The binder covers an acidic helical stretch of its target, a YkgJ family cysteine cluster protein from Planctomycetota, along with neighbouring loops that carry cysteines and aromatic side chains. All structures and binding outcomes here are computed, not measured.

Target: MSDPAPWYAEGLRFTCTQCGNCCRGPEPGYVEVDADEVAAIAGFLGIDVREFGKRYLRRAAHGAVSLTEKPNLDCVFWRDGVGCEVYEVRPVQCRTFPFWPEVLESEDSWLEYSAECPGMDRGKRYTLAQIERSLHEGQPTGRSRKLPLA

Starting 66-residue minibinder: RKFRIRKRRRRRMRRIVIEVIREFKRNGGDDEELLERLLNKLAEEFKDAGMPVSYERLLRIYDRVQ

Predicted complex (target, then binder):
Amino acid sequence: MSDPAPWYAEGLRFTCTQCGNCCRGPEPGYVEVDADEVAAIAGFLGIDVREFGKRYLRRAAHGAVSLTEKPNLDCVFWRDGVGCEVYEVRPVQCRTFPFWPEVLESEDSWLEYSAECPGMDRGKRYTLAQIERSLHEGQPTGRSRKLPLA
Amino acid sequence: RKFRIRKRRRRRMRRIVIEVIREFKRNGGDDEELLERLLNKLAEEFKDAGMPVSYERLLRIYDRVQ
Repeated sequence: MSDPAPWYAEGLRFTCTQCGNCCRGPEPGYVEVDADEVAAIAGFLGIDVREFGKRYLRRAAHGAVSLTEKPNLDCVFWRDGVGCEVYEVRPVQCRTFPFWPEVLESEDSWLEYSAECPGMDRGKRYTLAQIERSLHEGQPTGRSRKLPLA
Repeated sequence: RKFRIRKRRRRRMRRIVIEVIREFKRNGGDDEELLERLLNKLAEEFKDAGMPVSYERLLRIYDRVQ
């Protein structure tokens, strides 16, 4: 039972500056959403879930549902000069960044992502317990695949 | 785990920073003027790619890269 502590055992600092680097193209983003997240965002925007699905969702690989993109491949909710238009109700995938398995894989991975995310190593210090909770919350559940689009 | 994270070009840009810094350190790494030129060049390349990164952040990454 000799498990070494993770390299981030002393905690990590992060704050989102809404710089947009993770939200913008030129490659499409895959922001998976489930029914609860769709309902939350649709409610925030004041539209029903069916209209939301027609305007803001697309079917992604393996049957999962994603937020769609603008023609320039920015996230549909990113707006230059404003930020994320649905920040308050953003999906768990966006809310848990940078505490993803691939970002936390090693200190090198963290440093690589920090080159494009000015909020990494700044702001609030997240404890190990908080980081681990965020990792668990962000794990895929398969519920996105069950969303009907049509 | 295969958390496919989109953004192939951006991933390549991120990896270049660590690789370039590591190579600079491997090749001696003590010339402060050369380091400053390297980090400024990296900052310009990121700015040109639409991913601006400050010199200060690059220097902080430099200090932590093994």

Each variant is built on the best design so far, the parent. Mutated positions are the binder's, and the residues they contact are the target's.

## Variant 1: position 14

The mutation is R to K at position 14, in helix 1, where arginine lies against E112, hydrogen-bonds to Y113 and forms a salt bridge with E116. The variant is predicted to fall far below the parent, with no reliable pose. Lysine keeps the charge, so arginine's reach and flat guanidinium group probably matter.

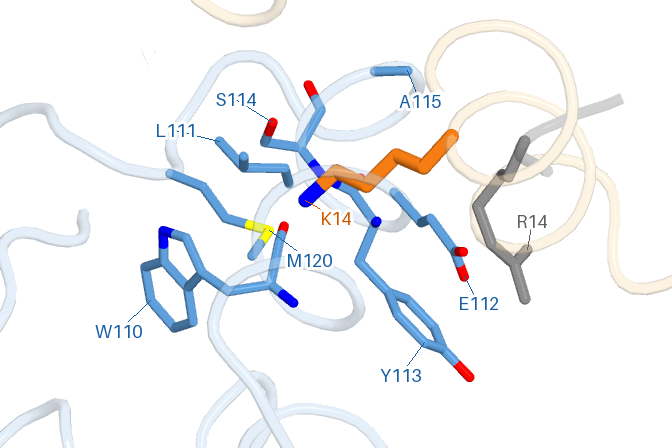
R to K at position 14, overlaid on the parent's pose near E112 and Y113, with the old side chain gray, the new orange and target residues blue. The close-ups each come from a single predicted structure, whose polar contacts are dashed; the description keeps to bonds found in a majority of the models.

## Variant 2: positions 10 and 56

This pairs R to A at position 10 with E to R at position 56. R10 hydrogen-bonds to the N21 and G25 backbone and pairs with E116; E56 has no stable contact. The result is a far worse predicted binder, with no dependable placement. Losing R10's bonds is a plausible cause, though not isolated.

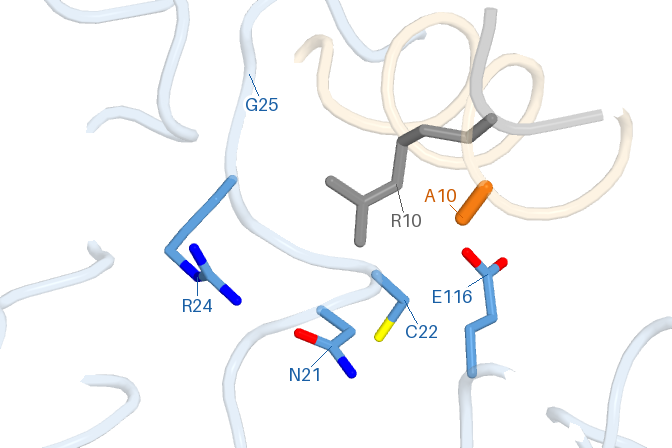
R to A at position 10, overlaid on the parent's pose near N21, G25 and E116.

## Variant 3: positions 4, 15 and 49

Here we have R to K at positions 4 and 15, and A to E at position 49. R4 rests on Y30, R15 grazes E112, and A49 makes no lasting contact. Predicted binding worsens greatly, and the pose becomes uncertain. These sparse contacts do not explain the loss.

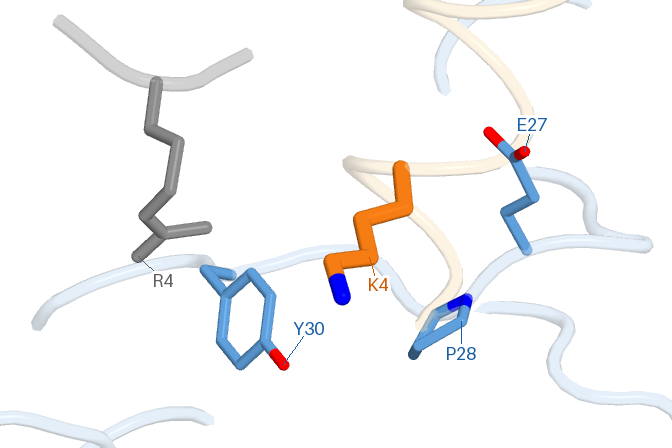
R to K at position 4, overlaid on the parent's pose near E27, P28 and Y30.

## Variant 4: positions 1, 4 and 7

The N-terminal loop takes R to P at position 1, R to K at position 4 and K to S at position 7. R1 is unengaged, R4 rests on Y30, and K7 bonds to the R24 backbone. Modelled binding rises, and this becomes the parent.

The pose shifts: K4 lies along C22 to R24, bonds to the E27 and L73 backbone and pairs with E69. P1 brushes Y30, S7 meets E27, and the binder's F3 reaches C22 and W100. The reseated loop probably helps, but lysine alone cannot take credit, having also appeared in variant 3.

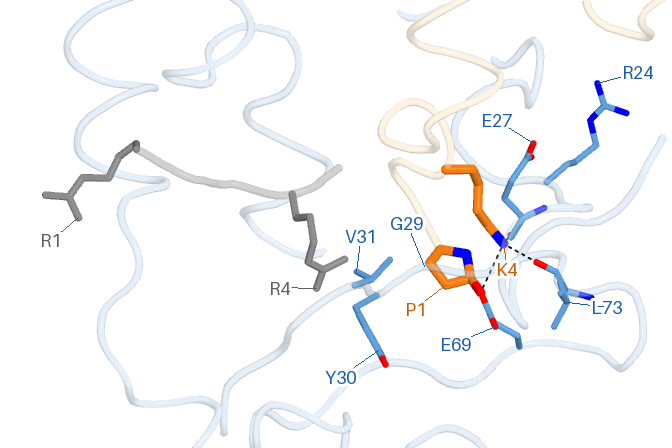
R to K at position 4 and R to P at position 1 near Y30, E69 and L73, with the old binder overlaid on the new pose.

## Variant 5: positions 1, 4 and 61

Next come P to F at position 1, K to V at position 4 and I to M at position 61. P1 brushes Y30, K4 holds E27, E69 and L73, and I61 touches A115. On this prediction, binding would be much weaker, with no trustworthy pose. Valine cannot supply lysine's polar bonds, which may contribute.

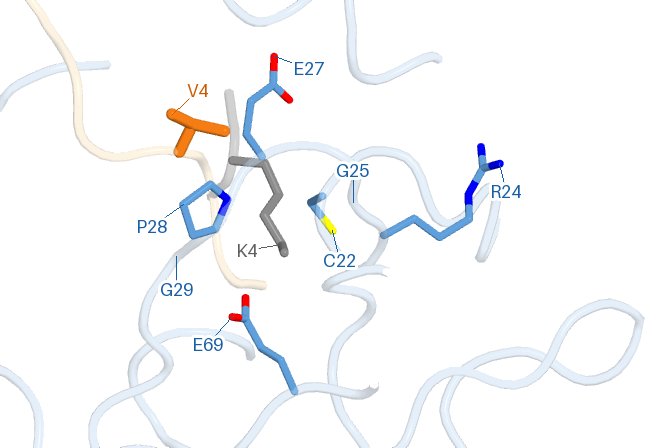
K to V at position 4, near R24, E27 and E69.

## Variant 6: position 57

The mutation is R to K at position 57, in helix 3. Arginine bonds to the backbone of S114, P118 and M120 and pairs with D121, despite the target's R122 nearby. Lysine is strongly disfavored in the model and yields no convincing complex. Its compact amine probably cannot span carbonyls as guanidinium does.

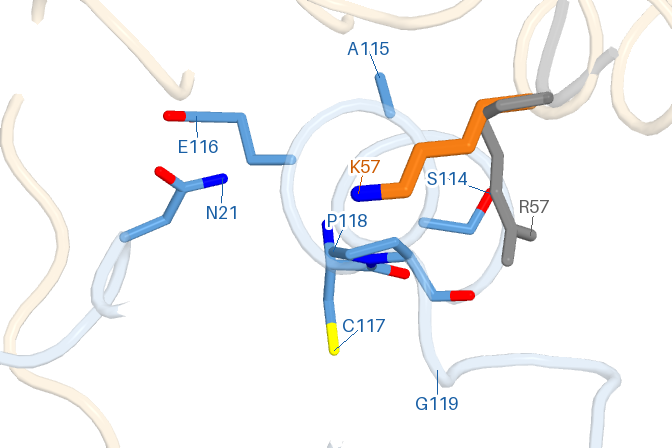
R to K at position 57, overlaid on the parent's pose near S114 and P118.

## Variant 7: position 3

The mutation is F to P at position 3, where the ring touches C22 and W100. The variant outperforms the parent in the prediction and replaces it. Proline keeps only W100, but the binder's P1 gains H62, I5 regains W100, and R14 recovers a bond to Y113 lost in variant 4. A smaller residue may let the loop settle.

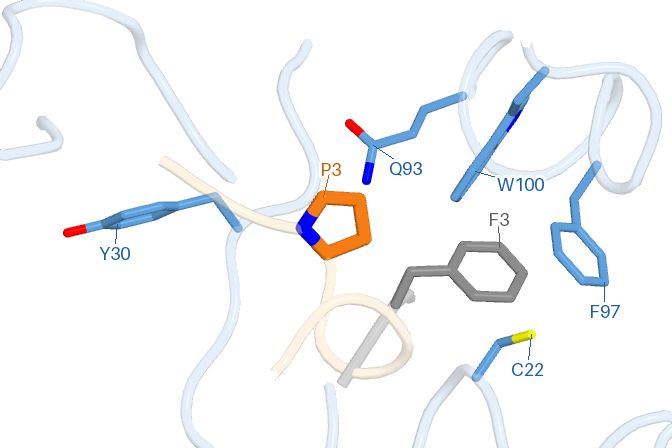
F to P at position 3, near C22 and W100.

## Variant 8: position 64

The mutation is R to S at position 64, where arginine lies across L111 and forms salt bridges with E107 and D121. This is a far worse predicted binder, lacking a reliable pose. Serine presumably has neither the length nor the charge to secure this end of helix 3.

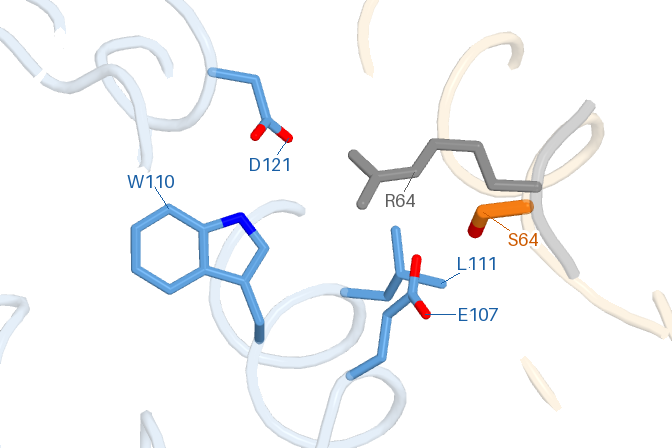
R to S at position 64, overlaid on the parent's pose near E107, L111 and D121.

## Variant 9: positions 15, 64 and 65

This combines R to L at position 15, R to Q at position 64 and V to I at position 65. R15 now pairs with E112, R64 with E107 and D121, and V65 skims L111. Computed binding worsens sharply, leaving the placement uncertain. Removing positive charge from an acidic surface is a likely cause, consistent with variant 8.

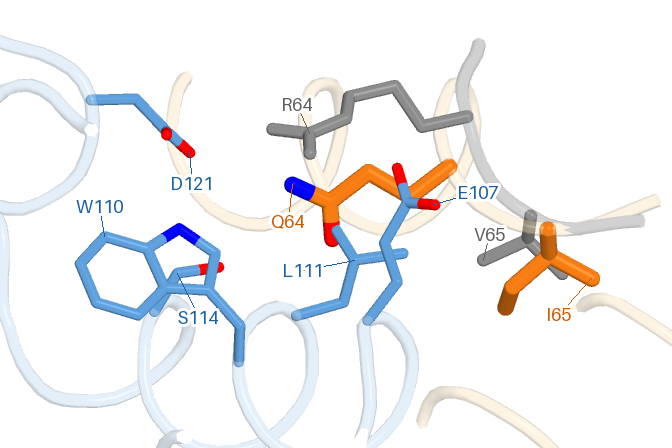
R to Q at position 64 and V to I at position 65, overlaid on the parent's pose near E107, L111 and D121.

## Variant 10: positions 6 and 60

Here the mutations are R to W at position 6 and R to H at position 60. R6 touches W100 and pairs with E102; R60 bonds to the D121 backbone, close to the target's R122. Modelled binding rises, and both are carried forward.

W6 lies against W100, E102 and Y113, hydrogen-bonding to Y113 as R14 loses that bond. H60 bonds to D121 without the like-charge encounter. Better aromatic packing, reduced repulsion or both could be responsible.

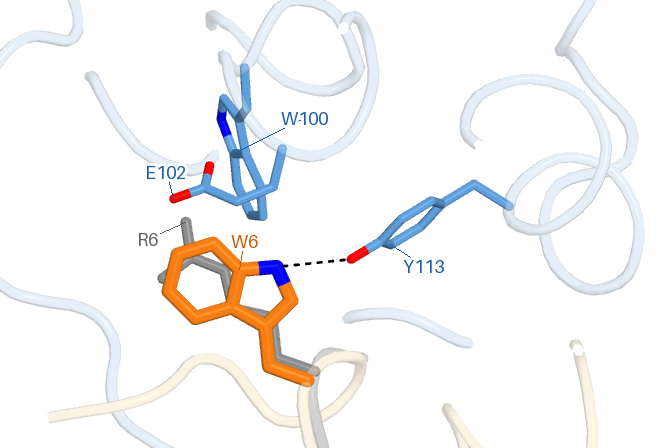
R to W at position 6, near W100, E102 and Y113.

## Variant 11: positions 4, 53 and 61

This has K to R at position 4, V to I at position 53 and I to V at position 61. K4 holds E27, E69 and L73, V53 touches A115, and I61 touches L111 and A115. Predicted binding is about the same, so the parent stays. R4 loses E69 but keeps the backbone bonds and adds one to R24, while the hydrophobic residues keep their partners. These conservative exchanges seem tolerated together.

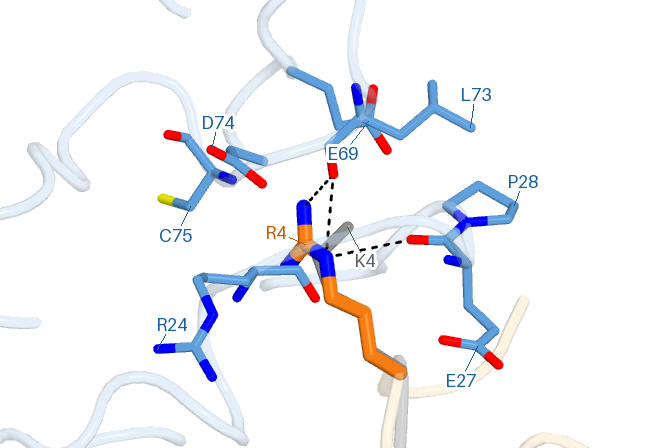
K to R at position 4, near R24, E27, E69 and L73.

## Variant 12: positions 5 and 10

The mutations are I to G at position 5 and R to M at position 10. I5 nestles against C22, F97, W100 and Y113; R10 bonds to the N21 backbone and pairs with E27 and E116. The pair strongly disfavors binding in the model. The pose shifts, G5 loses contact, M10 only touches E27, and the binder's N-terminus releases Y30. Lost packing, lost charge or both may be to blame.

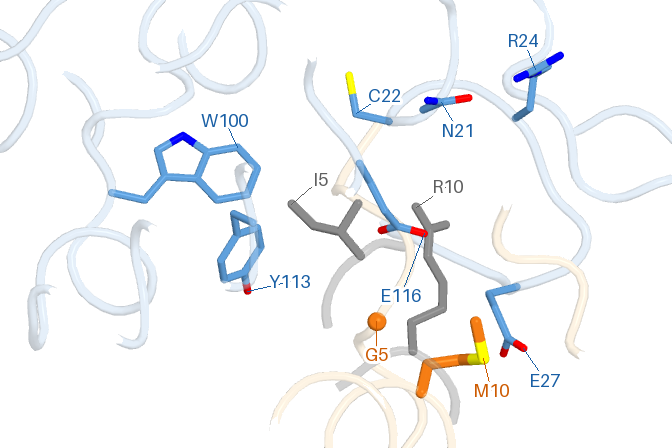
R to M at position 10 and I to G at position 5, near E27, W100, Y113 and E116.

## Variant 13: position 22

The mutation is R to L at position 22, whose arginine forms a salt bridge with D108. The variant is predicted to perform like the parent, which is retained. Leucine makes no lasting contact, suggesting that this bridge contributes little.

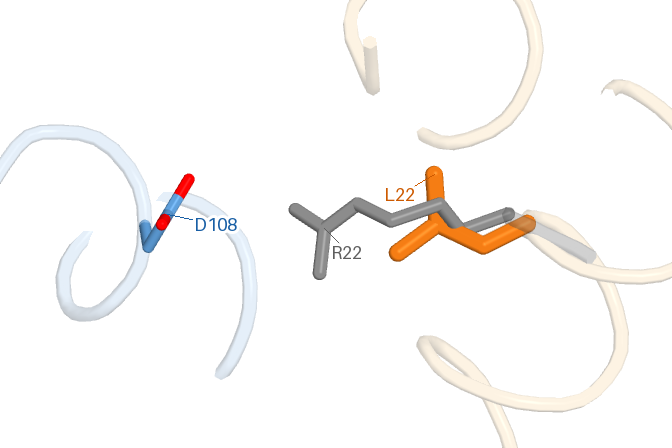
R to L at position 22, near D108.

## Variant 14: positions 4 and 57

This pairs K to S at position 4 with R to Q at position 57. K4 holds E27, E69 and L73; R57 now bonds to the S114, C117 and M120 backbone. The result is a worse predicted binder. S4 bonds to the R24 backbone and touches E27, while Q57 keeps only S114. Both shorter, neutral residues give up polar contacts, so either could be responsible.

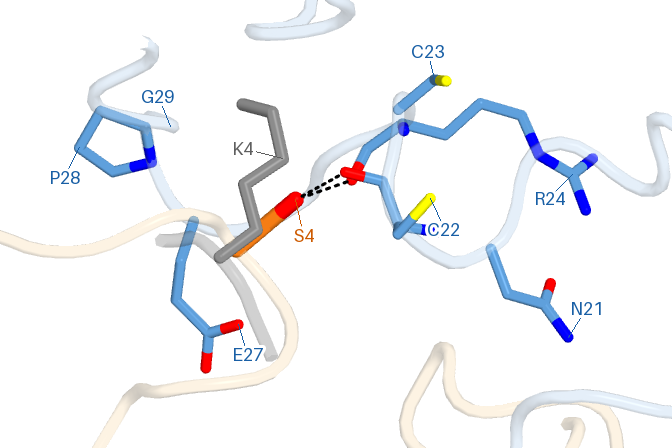
K to S at position 4, near R24 and E27.

## Variant 15: position 3

The mutation is P to T at position 3, where proline rests on W100. Computed binding holds, and the parent stays. Threonine also touches W100, with some reshuffling of neighbouring contacts. Compact size may therefore matter more than proline's rigidity.

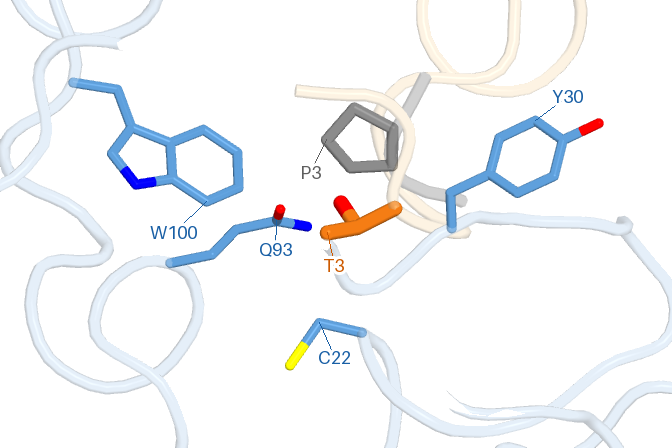
P to T at position 3, near Y30 and W100.

## Variant 16: positions 2, 3 and 9

Here we have K to R at position 2, P to D at position 3 and R to A at position 9. K2 bonds backbone to backbone with Y30, P3 touches W100, and R9 pairs with E27. Modelled binding drops. R2 turns to E102, D3 moves to Y30, A9 disengages, and the binder's K4 loses its bonds to E27, E69 and L73. New salt bridges elsewhere apparently cannot compensate for the rearranged loop.

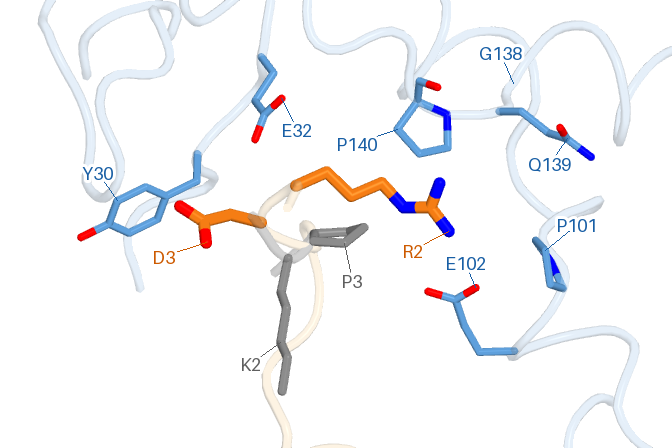
K to R at position 2 and P to D at position 3 near Y30 and E102, with the old binder overlaid on the new pose.

## Variant 17: position 18

The mutation is I to L at position 18, in helix 1, where isoleucine touches L111 and E112. On this prediction, binding would be stronger, and the mutation is kept. Leucine preserves both contacts and adds D108. Its branching farther from the backbone probably fits this surface better, and also suits a helix.

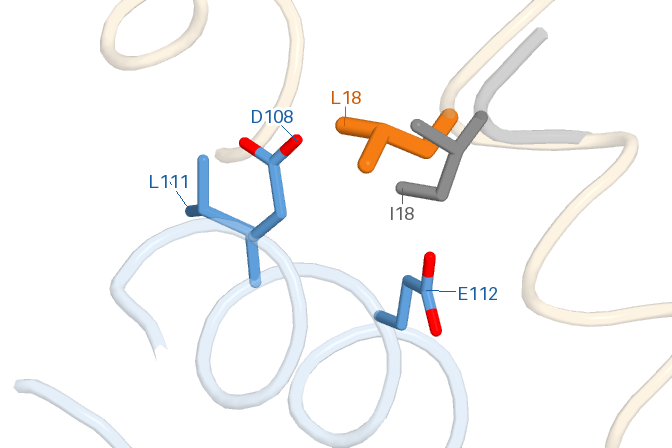
I to L at position 18, near D108, L111 and E112.

## What the target wants

The best design is variant 17, which carries the mutations of variants 4, 7 and 10. It is predicted to bind far better than the start, with a confidently modelled interface.

Final design: PKPKIWSRRRRRMRRIVLEVIREFKRNGGDDEELLERLLNKLAEEFKDAGMPVSYERLLHIYDRVQ

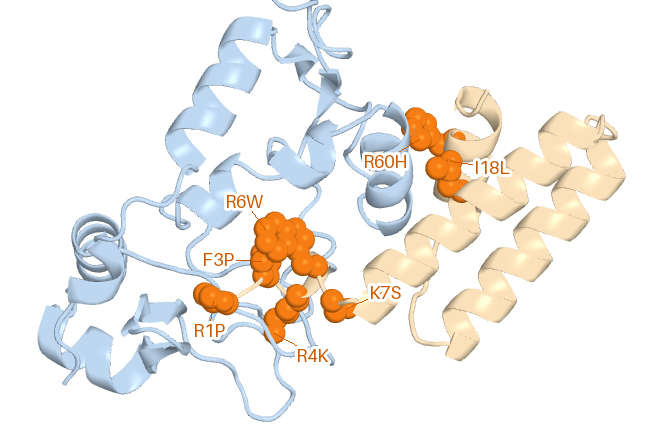
The final complex, with the target pale blue, the binder pale orange and side chains that differ from the start as orange spheres.

The predictions favor arginine at binder position 14, facing the target's E116; at 57, against the backbone from S114 to M120; and at 64, beside L111 and D121. Lysine is a poor substitute at 14 and 57, as is serine at 64. Arginine also looks worth keeping at 10, though it was only changed alongside other positions. The salt bridge from 22 appears dispensable.

In the binder's N-terminal loop, the models favor compact proline or threonine at 3 and a long, positive side chain at 4, reaching the target's E27 and L73 backbone. Isoleucine at 5 and tryptophan at 6 cover the target's aromatic patch of F97, W100 and Y113. Along the target's helix, the favored design has leucine at 18 against L111, aliphatic residues at 53 and 61 over A115, and histidine at 60 beside D121. Apart from positions 3 and 18, these preferences rest on combined mutations. Above all, the predictions argue against shortening the anchoring arginines or loosening the N-terminal loop's hold on the target.